Researcher: The target is a winged helix-turn-helix transcriptional regulator from Cerasicoccus, possibly just one domain of it.

Target sequence: MEQAARSAPPPITIDPLQEQCGVRAALDVVRGRWKPFIMYELHMRRCRYSELQAAIPQVSAQALTKQLRELEHDGVVKRTVIDDSPVRVVYELTEFGWTLGDILDRLEEWGNDFLKRRNPGHQSQVCE

Starting minibinder: SSRRERRRKMLKGAFRFWLGIFVALLRAAKGNEELMEEIMEWGQEVWEAYEEMMEELEEEEEQ

Co-folded model of the target and the binder:
Amino acid sequence: MEQAARSAPPPITIDPLQEQCGVRAALDVVRGRWKPFIMYELHMRRCRYSELQAAIPQVSAQALTKQLRELEHDGVVKRTVIDDSPVRVVYELTEFGWTLGDILDRLEEWGNDFLKRRNPGHQSQVCE
Amino acid sequence: SSRRERRRKMLKGAFRFWLGIFVALLRAAKGNEELMEEIMEWGQEVWEAYEEMMEELEEEEEQ
Repeated sequence: MEQAARSAPPPITIDPLQEQCGVRAALDVVRGRWKPFIMYELHMRRCRYSELQAAIPQVSAQALTKQLRELEHDGVVKRTVIDDSPVRVVYELTEFGWTLGDILDRLEEWGNDFLKRRNPGHQSQVCE
Repeated sequence: SSRRERRRKMLKGAFRFWLGIFVALLRAAKGNEELMEEIMEWGQEVWEAYEEMMEELEEEEEQ
């Protein structure tokens, strides 16, 4: 069995890291109990750490810090030090992180296009 | 109060944001049973967090 497989090797060498599908990669980035809520808050505005904690009061400081660091490591969130008096640290979505927010925008756009096709003259309304 | 109403609206928006991602991932994982199970486990974690936050808001209203 194994010897027969060697007689007909594939023409393309497959790198296991390149075999990780994009869906698993996306899951690994957003996986986390609090990451969806963190990303949503940052989608709305850049936040200081205390503002994120206030928006998600159930998350422990330890968990919030850990998940922010993971999002930063994955390039979704950036941490910016602003040297004002006093020094401030703010978090915001990176350009790459914003592309994830575009999924919801595209879904809304698709829905508005659907409504226009059914009702010519429809005026789009902002969803809350 | 209007503060609680704004927080409720924010939580529902965050949940809707998450749901869009969750559904997109689940559909893209169709046919990969292991990955779908992992996505469903993540979904349960986020749902439980959402429920906890909504329950806290209801408790504040009862005071």

Modeller: All the structures are computed rather than measured, as is every verdict on whether a change helps, harms or preserves binding.

Researcher: What happens when the binder takes Gly13Tyr, Arg16Thr and Glu45Trp together?

Modeller: Predicted affinity is far lower. Originally, Gly13 grazes the target's Tyr40, Arg16 brushes its Leu104 and Glu128, and the backbone of Glu45 hydrogen-bonds to its Arg33. The mutant has no reliable placement on the target. A large ring replacing glycine could crowd Tyr40, but any of the changes might be responsible.

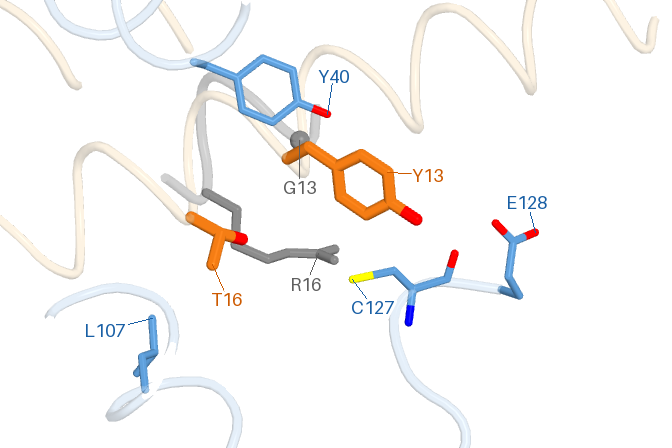
Gly13Tyr and Arg16Thr near target Tyr40, Leu107, Cys127 and Glu128, with old side chains gray, new ones orange and target residues blue. These views use one predicted model apiece and draw its polar contacts as dashes; the text goes by what most predictions agree on, which may be fewer bonds.

Researcher: What about Asn32Asp, in the binder's loop?

Modeller: Predicted binding is essentially unchanged. Neither residue keeps a contact with the target, so the added charge probably has little to act on. Elsewhere, binder Tyr50 settles against target Phe37, without evident benefit.

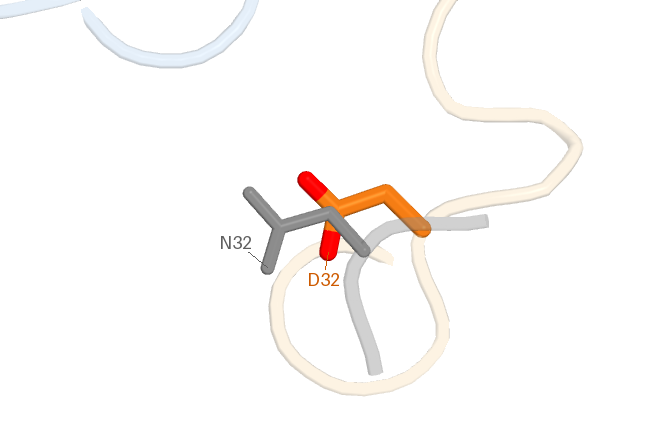
Asn32Asp, with no target residue near enough to draw.

Researcher: And Phe17Val, in the first helix?

Modeller: That is predicted to weaken binding greatly. The binder's Phe17 rests against target Tyr40 and Leu104, and with valine no trustworthy complex emerges. Valine is also hydrophobic, but it is probably too short to fill the space between them, and its branching near the backbone suits a helix less well.

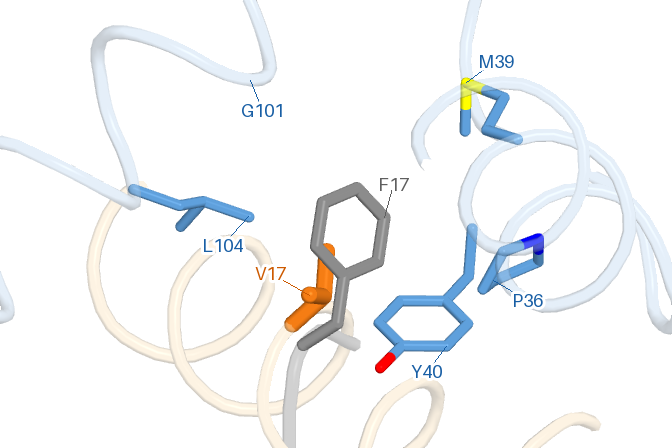
Phe17Val among target Pro36, Met39, Tyr40 and Leu104.

Researcher: How does Phe17Ile fare alongside Glu38Arg and Glu56Ser?

Modeller: Predicted affinity falls steeply, and the binder's placement is uncertain. The Phe17 ring is gone again. Arginine replaces a glutamate that formed salt bridges with target Arg24 and Arg31, inviting repulsion, and serine may be too short for the hydrogen bond Glu56 made to target Gln58. Their separate costs are unknown.

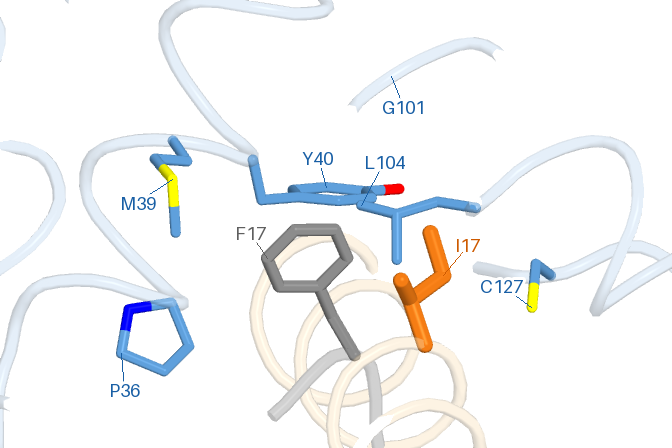
Phe17Ile with target Pro36, Met39, Tyr40, Leu104 and Cys127.

Researcher: What do Met10Ile and Trp18Ala do?

Modeller: They are predicted to strengthen binding, and this mutant becomes the current lead. Ile10 keeps methionine's contact with target Tyr40 and adds target Met44. Ala18 still meets target Pro36 despite being much smaller, and binder Ile21 now lies against target Val30. Removing the tryptophan may let the helix sit more snugly, though the credit belongs to the pair.

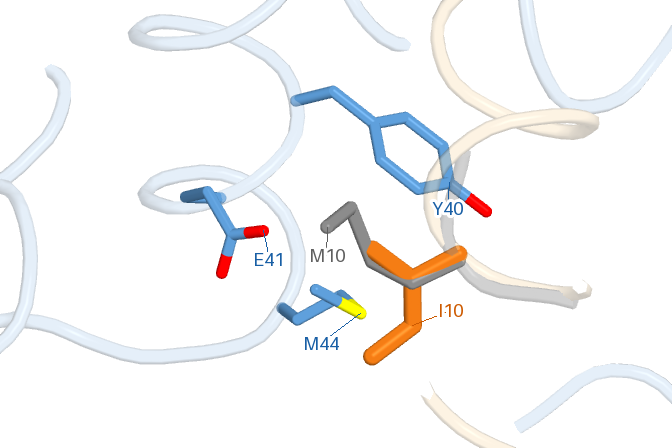
Met10Ile beside target Tyr40, Glu41 and Met44, with the old binder laid onto the new pose.

Researcher: On that background, what does Arg16Ser do?

Modeller: It leaves predicted affinity about level. In the current lead, Arg16 has no lasting partner on the target, and serine only skims the target's Leu104. The long, charged side chain seems dispensable here.

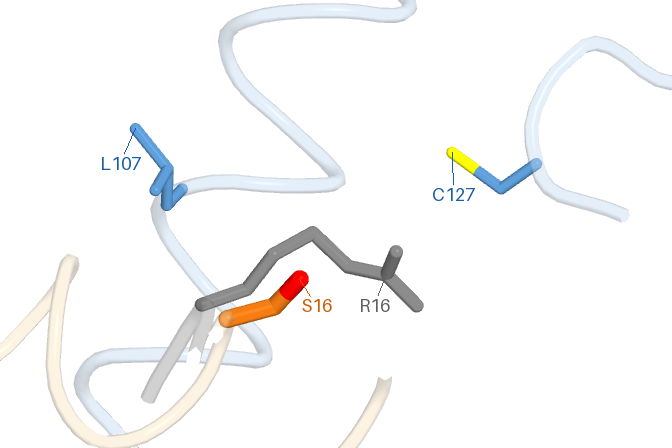
Arg16Ser near target Leu107 and Cys127.

Researcher: How about Phe17Tyr?

Modeller: Predicted affinity is lower. In the current lead, Phe17 nestles among target Pro36, Met39, Tyr40, Leu100 and Leu104. Tyrosine adds target His43 but loses Pro36 and Leu100. Its hydroxyl probably fits poorly in this nonpolar pocket and shifts the ring.

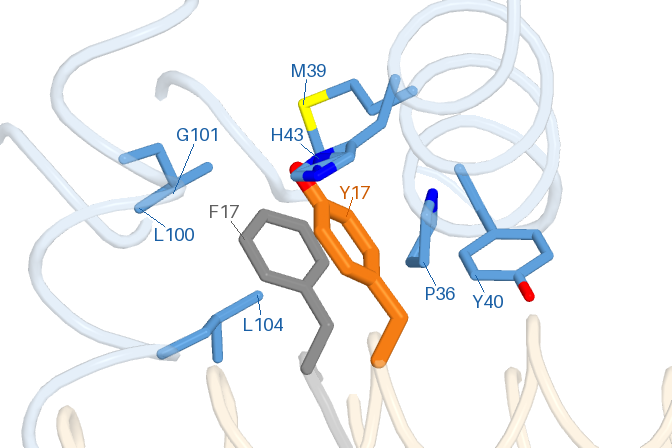
Phe17Tyr amid target Pro36, Met39, Tyr40, His43, Leu100 and Leu104.

Researcher: Does reversing a charge with Lys9Glu matter?

Modeller: Predicted binding stays much the same. Neither lysine nor glutamate engages the target consistently from this spot on the first helix, which would explain the indifference to charge.

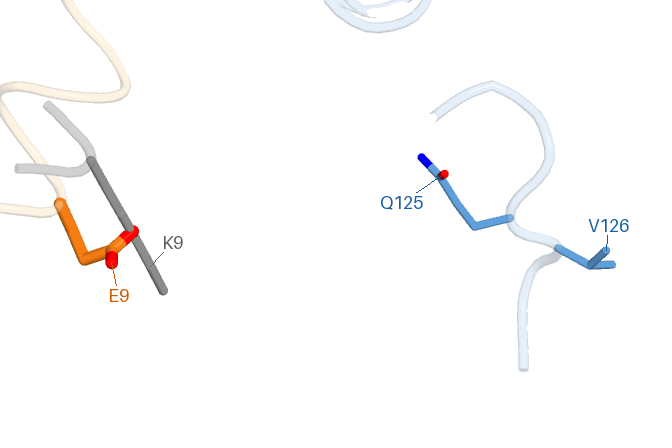
Lys9Glu near target Gln125 and Val126.

Researcher: What comes of Arg16Ala, Phe17Met and Met36Arg?

Modeller: Predicted affinity holds steady. Met17 keeps target Pro36, Tyr40 and Leu104 while giving up Met39 and Leu100. Ala16 only brushes target Glu108 and Asn112, and binder position 36 stays out of contact. Binder Ile21 also shifts from target Val30 to Leu104. Long, flexible and nonpolar, methionine can apparently stand in for the ring, at least in this combination. The current lead keeps Phe17.

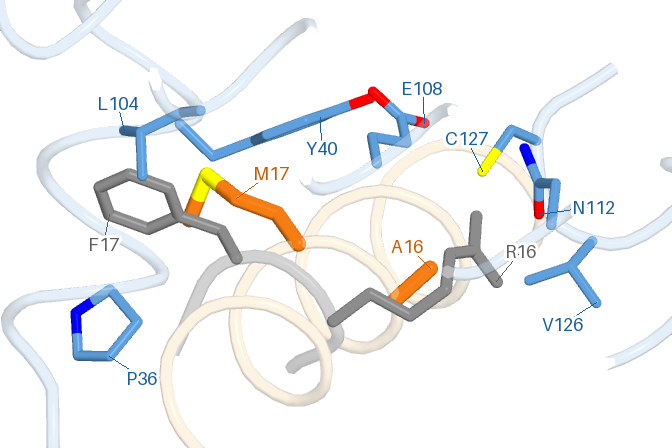
Phe17Met and Arg16Ala with target Pro36, Tyr40, Leu104, Glu108 and Asn112.

Researcher: And Arg6Lys, Ile21Thr and Ala29Ser together?

Modeller: These are predicted to weaken binding. Binder position 6 is out of contact either way, and position 29 remains at the fringe of target Val23. Thr21 still meets target Val30, but it offers a hydroxyl and less hydrocarbon than isoleucine. That is a plausible cause, although it is not isolated.

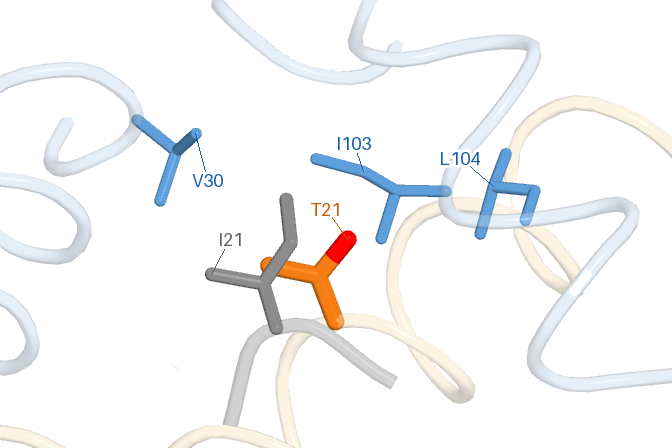
Ile21Thr beside target Val30, Ile103 and Leu104.

Researcher: What does Lys9Arg give?

Modeller: No real difference in predicted affinity. Arginine forms a salt bridge with target Glu128 that lysine lacked. That residue ends the target chain and is probably mobile and wet, so pairing with it may be worth little.

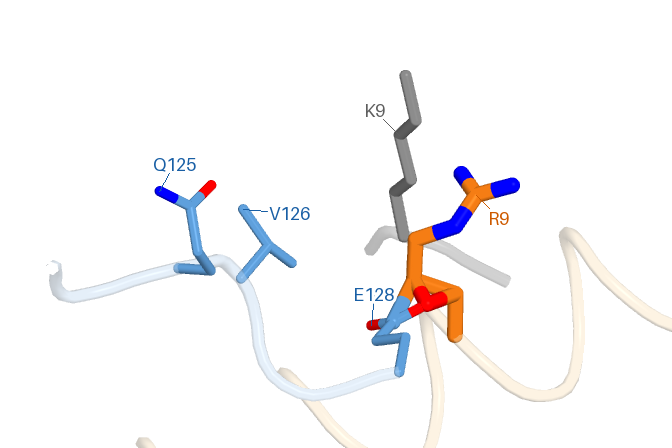
Lys9Arg with target Gln125, Val126 and Glu128.

Researcher: What about Glu38Asp, in the second helix?

Modeller: Binding is predicted to be preserved. Aspartate keeps the salt bridges to target Arg24 and Arg31 and also leans against Arg31. The flexible arginines can presumably accommodate a shorter acid. Glu38 stays in the current lead.

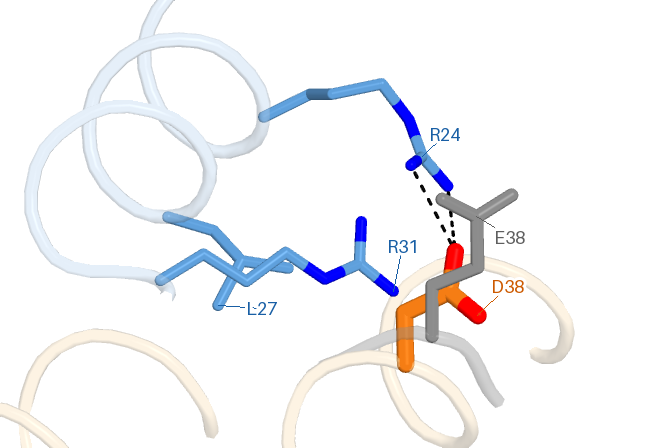
Glu38Asp facing target Arg24, Leu27 and Arg31.

Researcher: How does Ala24Leu turn out?

Modeller: Predicted affinity is higher, so Leu24 joins Ile10 and Ala18 in the current lead. Alanine made no sustained contact from this part of the first helix, whereas leucine reaches target Leu107. Binder Arg16 also comes to rest on target Cys127. The longer side chain likely extends the hydrophobic interface while still suiting a helix.

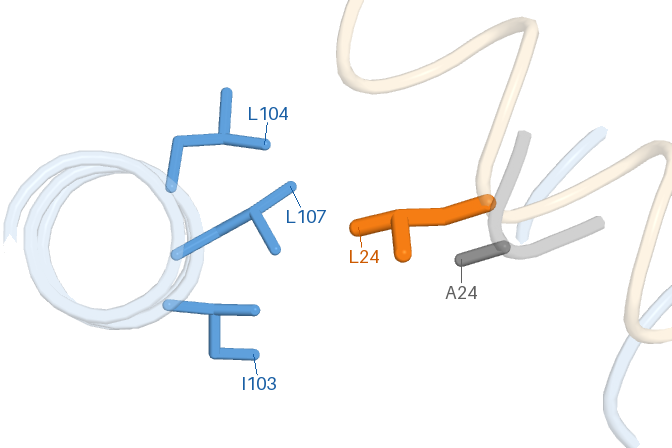
Ala24Leu near target Ile103, Leu104 and Leu107.

Researcher: And Gly20Arg, one turn earlier in that helix?

Modeller: It is predicted to weaken binding. Glycine only grazes target Leu104. Arginine lies against that residue, hydrogen-bonds to its backbone and forms salt bridges with target Asp105 and Glu108. However, binder Phe17 loses target Leu100, and binder Arg16 loses target Cys127. The added bulk may disturb the neighbouring fit by more than the polar contacts repay.

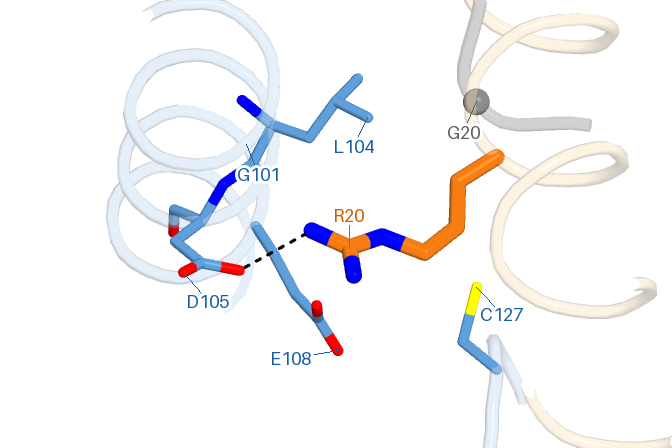
Gly20Arg with target Leu104, Asp105, Glu108 and Cys127.

Researcher: What is the effect of Arg4Val, Arg8Lys and Glu56Asp?

Modeller: Predicted affinity rises, and all three are carried into the current lead. Binder positions 4 and 8 have no regular target partners before or after, and Asp56 hydrogen-bonds to target Gln58 just as glutamate did. The contacts don't explain the gain.

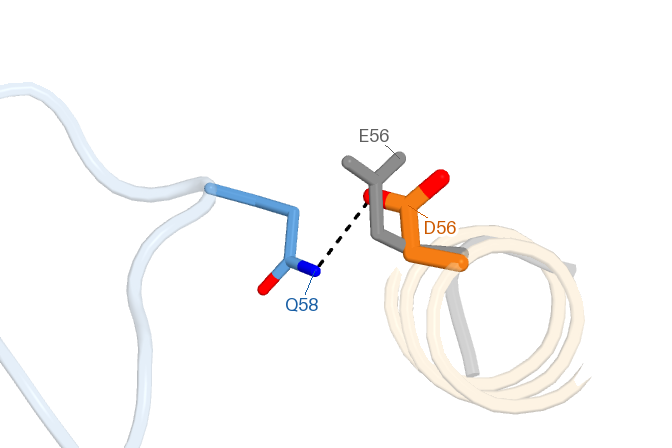
Glu56Asp beside target Gln58.

Researcher: What if Arg3Tyr is combined with Gly20Arg?

Modeller: The pair lowers predicted affinity. Tyr3 makes a glancing contact with target Ala54, where arginine had none. Arg20 again lies against target Leu104 and bonds to its backbone, with a salt bridge to target Asp105. Since Gly20Arg was unfavorable alone, it is the likelier cause.

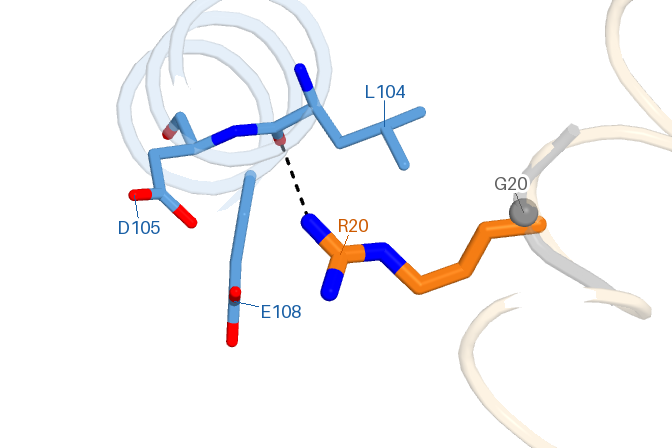
Gly20Arg near target Leu104, Asp105 and Glu108.

Researcher: How do Ile10Thr, Arg16Tyr and Ala18Leu fare?

Modeller: Predicted affinity is much lower. Thr10 still meets target Tyr40 and Met44, but with a more polar surface. Tyr16 trades target Cys127 for faint contact with Leu104 and Leu107, and Leu18 puts more bulk against target Pro36. Farther off, binder Leu25 slides from target Ala26 to Val23, and binder Glu48 loses its salt bridge to target Arg33. This suggests a shifted fit, with no single change clearly to blame.

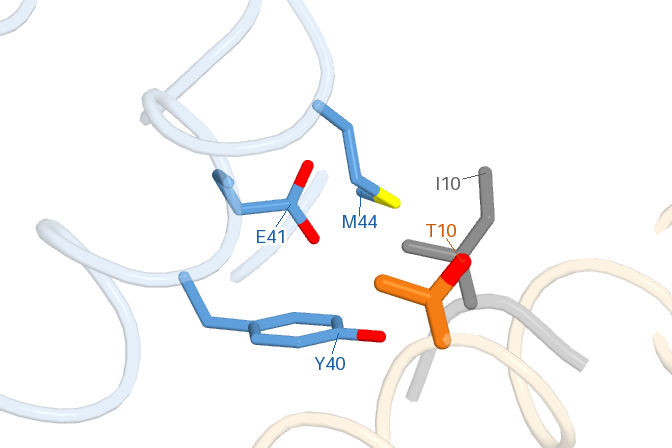
Ile10Thr with target Tyr40, Glu41 and Met44.

Researcher: And Ala18Ser with Lys30Ile and Leu35Phe?

Modeller: They are predicted to weaken binding sharply. Ser18 has only a slight hold on target Pro36, and binder loop position 30 stays out of contact. Phe35 keeps target Val23 and Arg24 and adds Leu27, but binder Ile39 loses Leu27, and binder Trp42 loses its hydrogen bond to the backbone of target Gly32. The larger ring may displace its neighbours, and serine may suit the nonpolar proline poorly, but neither effect is isolated.

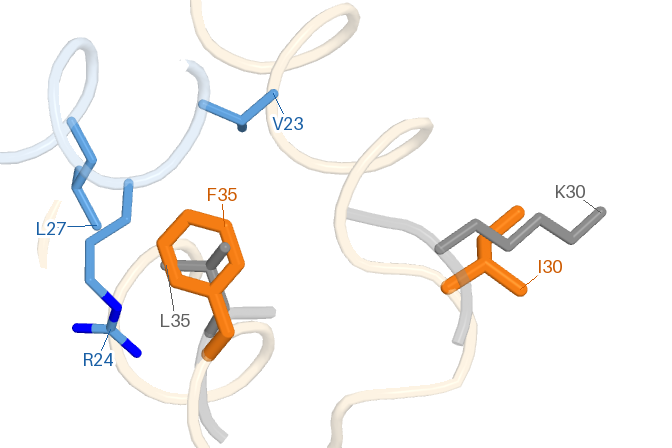
Leu35Phe and Lys30Ile, shown with target Val23, Arg24 and Leu27.

Researcher: What about Lys12Arg together with Gly20Arg?

Modeller: Predicted affinity drops. Binder position 12 has no stable contact with either side chain. Arg20 lies against target Leu104 and pairs with Asp105 and Glu108, while binder Phe17 gains target Pro36 and binder Ile21 gains Leu104. These added contacts don't account for the loss, but every mutant containing Arg20 fares worse, which points to that change.

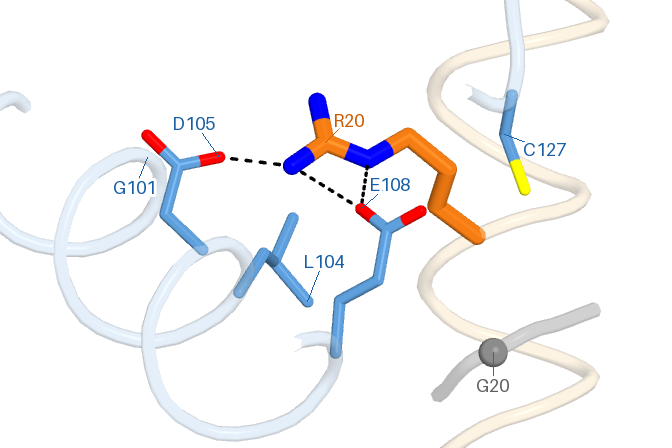
Gly20Arg among target Leu104, Asp105, Glu108 and Cys127.

Researcher: Which design is best overall?

Modeller: The one carrying Arg4Val, Arg8Lys, Met10Ile, Trp18Ala, Ala24Leu and Glu56Asp. Its predicted affinity is far higher than the starting binder's, and its interface is modelled with confidence.

Final sequence: SSRVERRKKILKGAFRFALGIFVLLLRAAKGNEELMEEIMEWGQEVWEAYEEMMEDLEEEEEQ

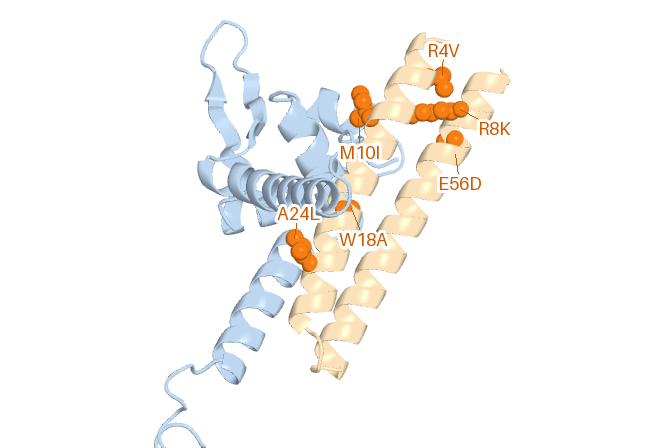
The final complex, with the target pale blue, the binder pale orange and side chains that differ from the start as orange spheres.

Researcher: So what does this target want from a binder?

Modeller: The predictions favor a hydrophobic core with polar contacts around it. On the binder's first helix, position 17 needs a long nonpolar side chain against target Met39, Tyr40, Leu100 and Leu104. Phenylalanine serves, and methionine looks tolerable. Ile10 covers target Tyr40 and Met44, Ala14 and Ala18 lie close to the target's Phe37 and Pro36 respectively, and Ile21 and Leu25 meet its Val30 and Leu27. Leucine is favored over alanine at 24, although its contact with target Leu107 is not evident in the final model.

On the second helix, Trp42 lies among target Leu27, Val30, Arg31 and Pro36 and hydrogen-bonds to the target's backbone. Leu35, Ile39, Val46, Tyr50 and Met53 continue the packing. Acids at binder position 38 pair with target Arg24 and Arg31, those at 48 and 52 pair with its Arg33, and Asp56 bonds to its Gln58. Most of these second-helix roles rest on the modelled structure alone.

The predictions argue against valine or tyrosine at binder position 17 and arginine at 20. With less certainty, because the changes came in groups, they also disfavor isoleucine at 17, polar residues at 10, 18 or 21, added bulk at 13, 18 or 35, and a positive charge at 38. Extra salt bridges at the rim bring no predicted gain here, so the fit of the nonpolar core should come first.